SixA, a phosphohistidine phosphatase from Reinekea, poses a problem of mixed chemistry. The site combines a largely nonpolar loop with backbone groups that need hydrogen-bond partners and with acidic side chains nearby. A binder, here a helical minibinder of 63 residues, has to cover the greasy surface without stranding the polar groups. All structures and effects come from comparing computed complexes, and nothing is measured.

Target sequence: MRLYLMRHGEAEFNARDDIQRSLTATGRAAVASKTSFIEPVDRMVVSPYLRALQSSDILIAEGLSVQRRIVDERVTPDCDLQPVIDEVILPDVEVQLIVAHNPLLSRLIHLLCGEQAANIQLDTADLACLTGDFLPGCSSLLWLR

Starting binder: QVLELVERFDQWLQQQGLGRRPPTPAYRRFRRLLRRARRNGGLSPAELREFRRLARQIYREYQ

Computed backbone of the complex, before any changes:
Amino acid sequence: MRLYLMRHGEAEFNARDDIQRSLTATGRAAVASKTSFIEPVDRMVVSPYLRALQSSDILIAEGLSVQRRIVDERVTPDCDLQPVIDEVILPDVEVQLIVAHNPLLSRLIHLLCGEQAANIQLDTADLACLTGDFLPGCSSLLWLR
Amino acid sequence: QVLELVERFDQWLQQQGLGRRPPTPAYRRFRRLLRRARRNGGLSPAELREFRRLARQIYREYQ
């Protein structure tokens, strides 16, 4: 099983409301460039923040196959990891993708992969591929792009 | 494979220092499951489901 984790693309700082910050042109191009690294996705979970939604839209527009897309408030920047492990990541789904934020995603990688990923921090539009069992310490980081 | 998975979770627990805290019922049950996995070279499908449930419960309890 695969779990893909993408931090949204670079976003502008000129929005009145943080949730409504849009991707920059550079951020859009960076997200688009990652599409070819992702296999067909059975389940995509996206943060309701505009920059995450736009990132997911770009992946789909670039040809990413997605069977089911869900917008979920439990993957916003400051959410607890426990609901993500318990409810957001489903067991027995072959390919899952989460499009979300730091610090959430970097904390999730550290939790799932353990000491092997202690120094991993995602930049905007970074894409991580995890395999194994998505429980504390039970995953492996296959690559980061 | 299944034994390696259970051993990795045990290793993660030790790295967090959780094995030094007063054991919860879930932690005690996990320890029994780990001993079975070591003895038998794995777990049954039902025991593997119980392991996954316990791993989530232990994580939740020590947050």

Each variant is built on the template, meaning the best design so far.

## Variant 1: W12L/A55I

For W12L/A55I, the call is greatly weakened predicted binding. In the template, binder Trp12 on helix 1 lies against target Leu111, Pro136 and Gly137, and binder Ala55 on helix 3 meets target Leu135. The variant has no reliable placement. Losing the broad indole or crowding position 55 could each be responsible.

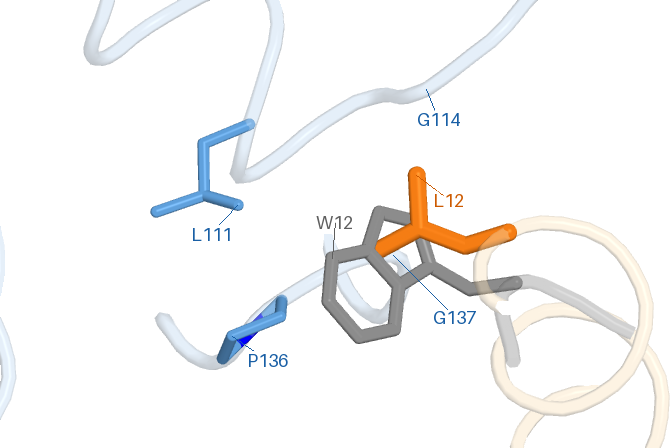
W12L beside target Leu111, Pro136 and Gly137, with the old side chain gray, the new one orange and target residues blue. Each close-up shows one of several predicted models, with close polar atoms joined by dashes; the discussion ignores those that don't recur across predictions.

## Variant 2: L5V/F9I

Next is L5V/F9I, and predicted binding worsens sharply. On the template's helix 1, Leu5 contacts target Asp133 and Cys138, while Phe9 covers target Pro136 and Cys138. No convincing complex forms. Both replacements are β-branched and smaller, so they may reach the loop poorly or suit the helix less.

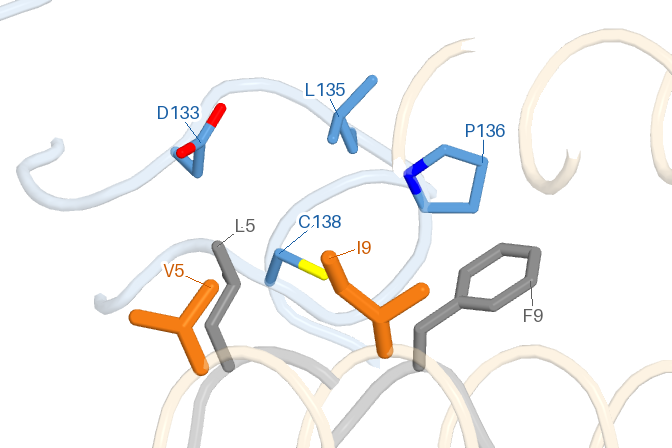
L5V/F9I overlaid on the template's pose, near target Asp133, Pro136 and Cys138.

## Variant 3: R8V/F9L/F51W/R56D

With R8V/F9L/F51W/R56D in place, the binder is predicted to fall far short of the template, and its position becomes uncertain. The template's Arg8 hydrogen-bonds to target Ser140 and the backbone of Gly137 and Ser139, which a valine side chain cannot do. The binder also loses the Phe9 ring and gains bulk and an acid near target Leu135, so the causes cannot be separated.

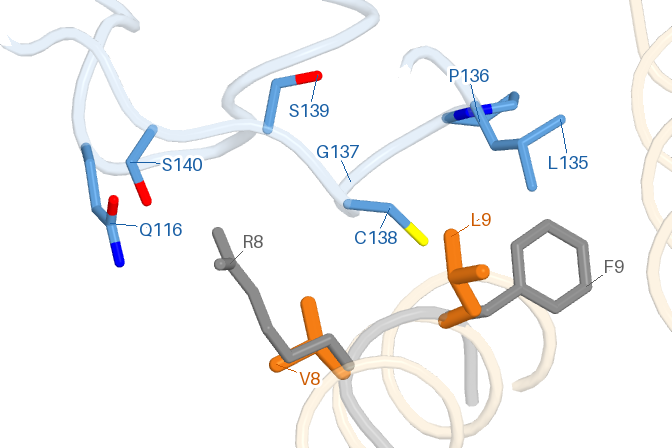
R8V/F9L overlaid on the template's pose, along target Leu135 through Ser140.

## Variant 4: L5E/R8G/R52M/R60Y

With L5E/R8G/R52M/R60Y, the binder likely ranks far below the template. The mutations remove binder Arg8 and the salt bridges from binder Arg52 to target Asp133 and binder Arg60 to target Asp86. The new Glu5 might also repel target Asp133, though there is no trustworthy pose to check.

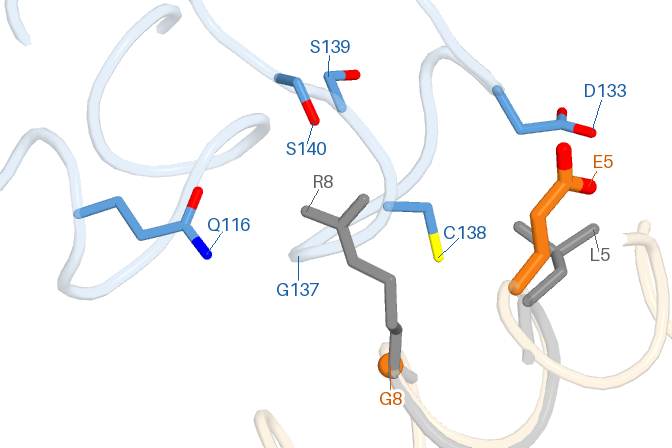
L5E/R8G overlaid on the template's pose, near target Asp133 and Gly137 through Ser140.

## Variant 5: W12F/F51L

In brief, the prediction for W12F/F51L is much worse. Binder Phe51 only grazes target Leu135, whereas binder Trp12 spans target Leu111, Pro136 and Gly137. The variant finds no settled pose. The smaller ring at position 12 is the likelier cause, although Phe51 could be supporting the binder's fold.

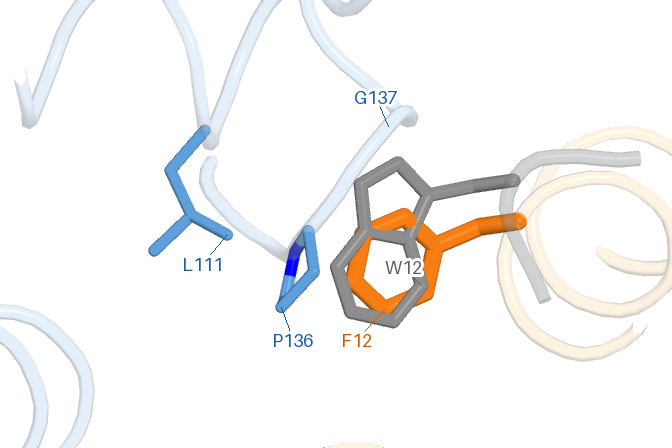
W12F beside target Leu111, Pro136 and Gly137.

## Variant 6: F9A/Q15D/G19A/R56K

When F9A/Q15D/G19A/R56K is modeled, the complex is strongly destabilized. Binder Ala9 gives up target Pro136 and scarcely reaches Cys138, and binder Ala55 loses target Leu135. The binder's Asp15 still brushes target Glu115, its Lys56 keeps target Leu135, and its loop position 19 stays out of steady contact. The missing phenyl ring is the most visible suspect.

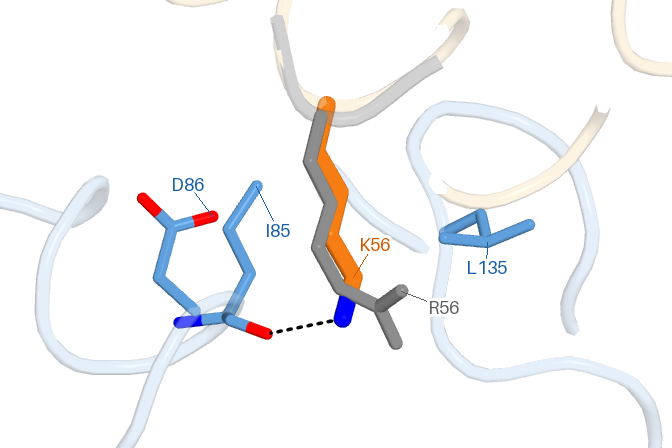
R56K beside target Ile85, Asp86 and Leu135.

## Variant 7: L5Y/A55V/R56I/R60E

The computed call on L5Y/A55V/R56I/R60E is severely weakened binding, with no dependable pose. Binder Glu60 puts a like charge where arginine paired with target Asp86. Branched side chains at binder positions 55 and 56 may fit target Leu135 poorly, and binder Tyr5 may crowd target Cys138.

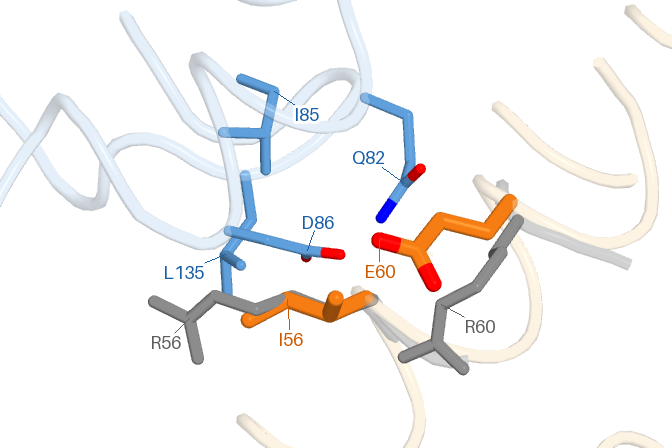
R56I/R60E overlaid on the template's pose, near target Gln82, Asp86 and Leu135.

## Variant 8: F9A/Y59H

For F9A/Y59H, expected binding worsens greatly. Binder Phe9 and Tyr59 both rest on target Pro136, and the tyrosine also meets target Gln82 and Leu111. The variant cannot be placed with confidence. Alanine at position 9 again accompanies a large loss, so the histidine cannot be judged here. The starting design remains the template.

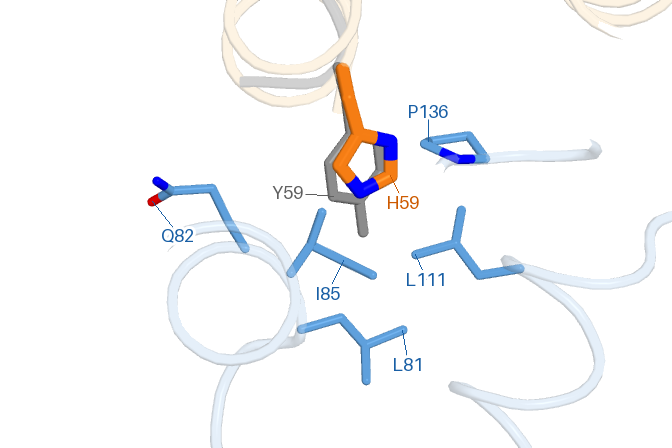
Y59H overlaid on the template's pose, near target Gln82, Leu111 and Pro136.

## Variant 9: Q15D/R56K

With Q15D/R56K in place, the binder is predicted to outperform the template. Binder Lys56 contacts target Ile85 as well as Leu135, and binder Arg60 gains a backbone hydrogen bond with target Gln82. Binder position 15 still only skims target Glu115, so lysine's flexible chain may be the contributor, though it is not isolated.

Both mutations carry forward. Their presence in variant 6 points to F9A, G19A or both as the source of that loss.

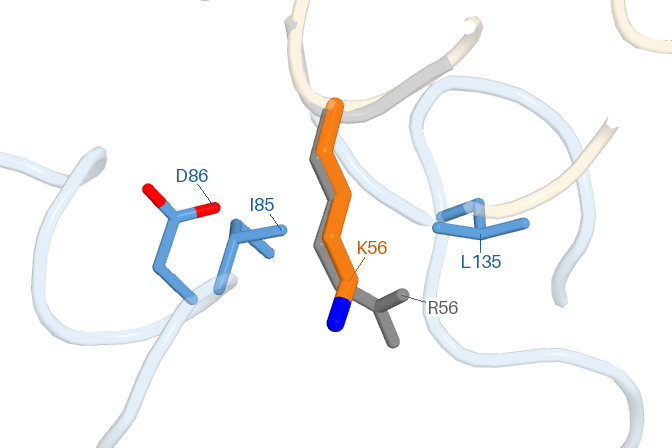
R56K with target Ile85, Asp86 and Leu135.

## Variant 10: L5H/K56R

L5H/K56R likely puts the binder far below the template. Binder His5 hydrogen-bonds to target Asp133 and touches Gly132 and Cys138, but the restored Arg56 lacks target Ile85. Binder Trp12 also loses target Gly137, and binder Arg60 its backbone bond with target Gln82. The new hydrogen bond apparently does not offset these losses.

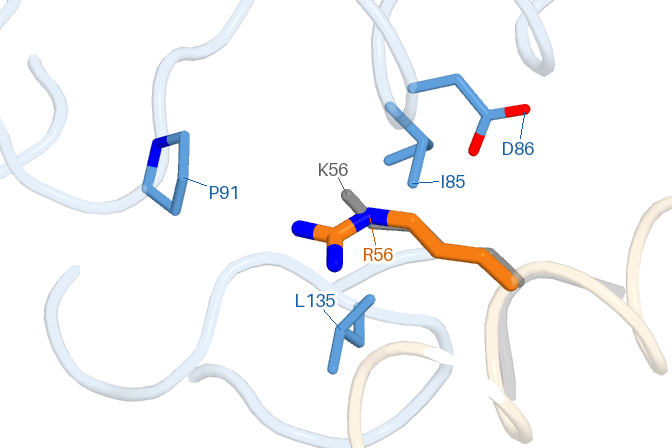
K56R beside target Ile85, Asp86, Pro91 and Leu135.

## Variant 11: F51E/R52L

The short verdict on F51E/R52L is far worse predicted binding, with no credible placement. Leucine cannot replace the salt bridge from binder Arg52 to target Asp133. Binder Glu51 also puts charge where a ring lightly met target Leu135, and may disturb the binder's own packing.

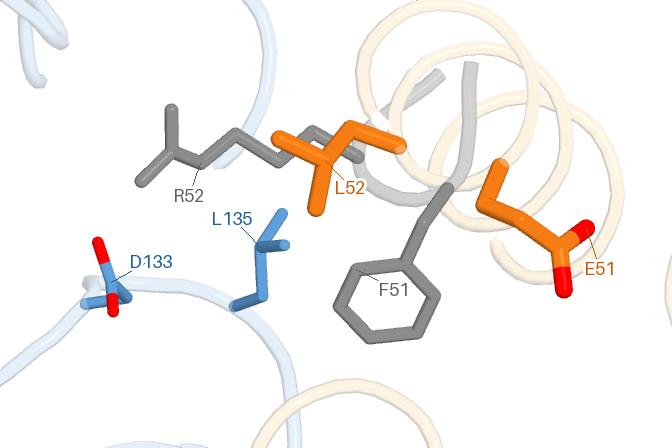
F51E/R52L beside target Asp133 and Leu135.

## Variant 12: L13A/R20Q/R32E/Y59H

When L13A/R20Q/R32E/Y59H is modeled, the complex is stabilized. The template's Tyr59 lies against target Leu81, Gln82, Leu111 and Pro136. Histidine trades Leu81 for target Ile85 and adds a hydrogen bond to Gln82. Binder Asp15 now settles against target Glu115, while binder Lys56 contacts target Asp86 and forms a backbone hydrogen bond with Gln82.

A compact polar ring plausibly suits this partly polar patch. Binder positions 13, 20 and 32 make no lasting target contact but may help indirectly. All four mutations enter the template.

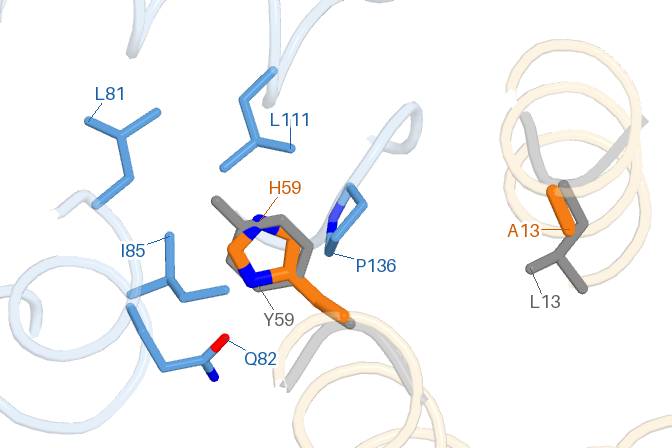
L13A/Y59H, with target Leu81, Gln82, Ile85, Leu111 and Pro136.

## Variant 13: R8K/Q63Y

The call on R8K/Q63Y is weakened predicted binding. Binder Lys8 still touches target Cys138 but loses the hydrogen bonds to Gly137, Ser139 and Ser140. At the binder's terminus, Tyr63 gives up a faint contact with target Gln82. Since lysine keeps the charge, arginine's planar array of donors is probably what matters.

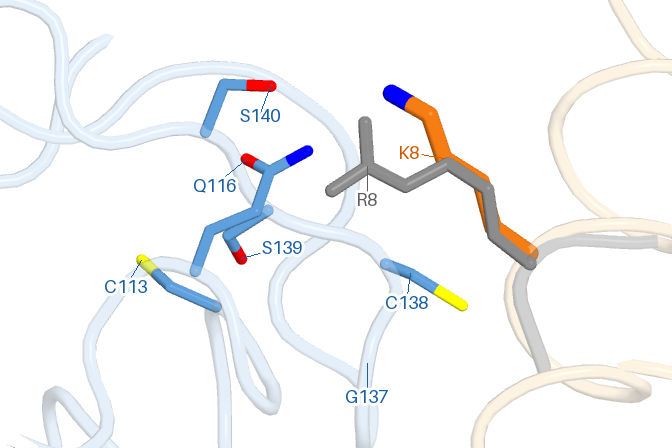
R8K beside target Gly137, Cys138, Ser139 and Ser140.

## Variant 14: L5F/W12L

Turning to L5F/W12L, computed binding worsens drastically and no reliable pose emerges. The binder gains bulk where Leu5 met target Asp133 and Cys138, and loses the indole over target Leu111, Pro136 and Gly137. This agrees with variants 1 and 5 in suggesting a need for tryptophan, though none changes it alone.

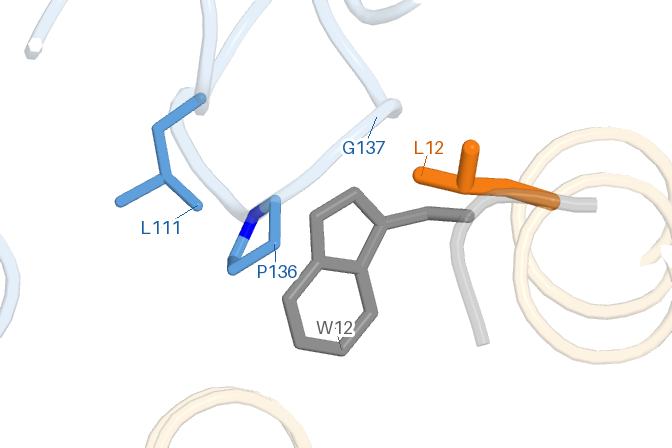
W12L with target Leu111, Pro136 and Gly137.

## Variant 15: R49A/E61D

Carrying R49A/E61D, the binder is expected to outperform the template. Neither helix 3 position holds a steady target contact before or after. Binder Phe9 regains the contact with target Cys138 seen in the starting design, but the contacts do not explain how the mutations help. Both are kept.

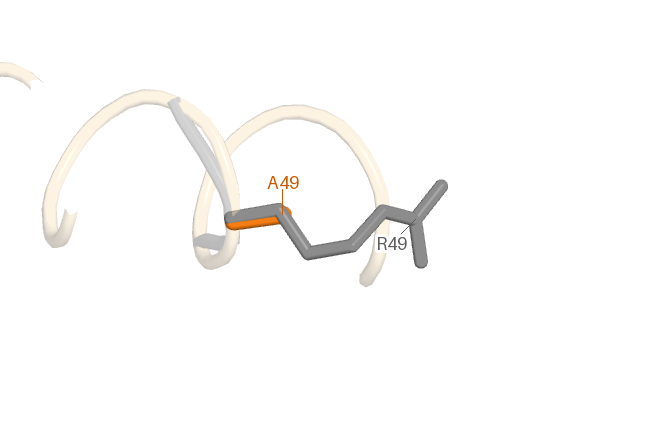
R49A, with no target residue near enough to draw.

## Variant 16: G19D/N40D

With G19D/N40D, the binder likely ranks alongside the template. Binder position 19 in a loop and position 40 on helix 2 lack persistent target contacts in either form, which may be why the acids are tolerated. The template is unchanged.

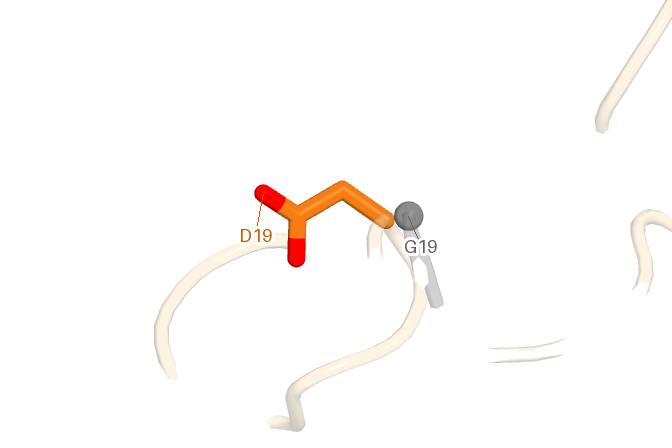
G19D, with no target residue within drawing range.

## Variant 17: F9W/R60T

Summed up, F9W/R60T is predicted to be much worse, and its pose is unresolved. Tryptophan may be too large where binder Phe9 meets target Pro136 and Cys138. Threonine cannot keep the salt bridge from binder Arg60 to target Asp86 and may lose packing on target Gln82. Neither mutation is kept.

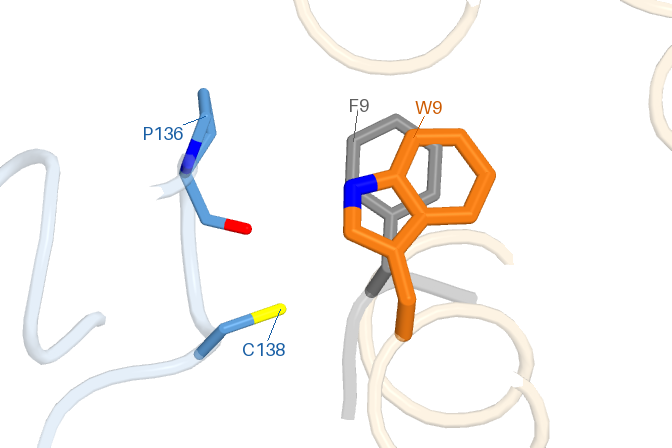
F9W beside target Pro136 and Cys138.

## What the target wants

The best design is variant 15, which carries L13A/Q15D/R20Q/R32E/R49A/R56K/Y59H/E61D and is predicted to bind far better than the start.

Final binder: QVLELVERFDQWAQDQGLGQRPPTPAYRRFRELLRRARRNGGLSPAELAEFRRLAKQIHRDYQ

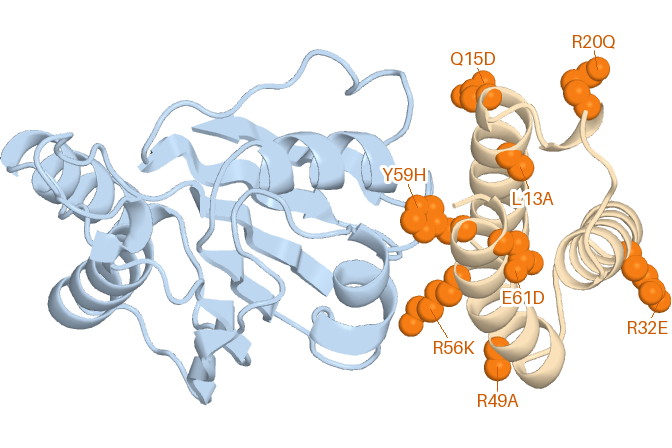
The final complex, with the target pale blue, the binder pale orange and side chains that differ from the start as orange spheres.

The predictions favor a nonpolar face on binder helix 1, with Leu5, Phe9 and Trp12 covering target Leu111 and the loop from Pro136 to Cys138. Beside it, they favor arginine at binder position 8 for hydrogen bonds to the target backbone and Ser140, while binder Asp15 rests against target Glu115.

On helix 3, they favor binder Arg52 and Arg60 opposite target Asp133 and Asp86, a small Ala55 and a flexible Lys56 over target Leu135, and binder His59 both packing and hydrogen-bonding at target Gln82. Positions away from the interface also offer room for predicted gains.

The changes to avoid appear to be resizing the helix 1 aromatics, replacing binder Leu5 or Phe51, enlarging Ala55, and removing the arginines at 8, 52 or 60. Every variant combines mutations, so these preferences for individual positions remain inferences.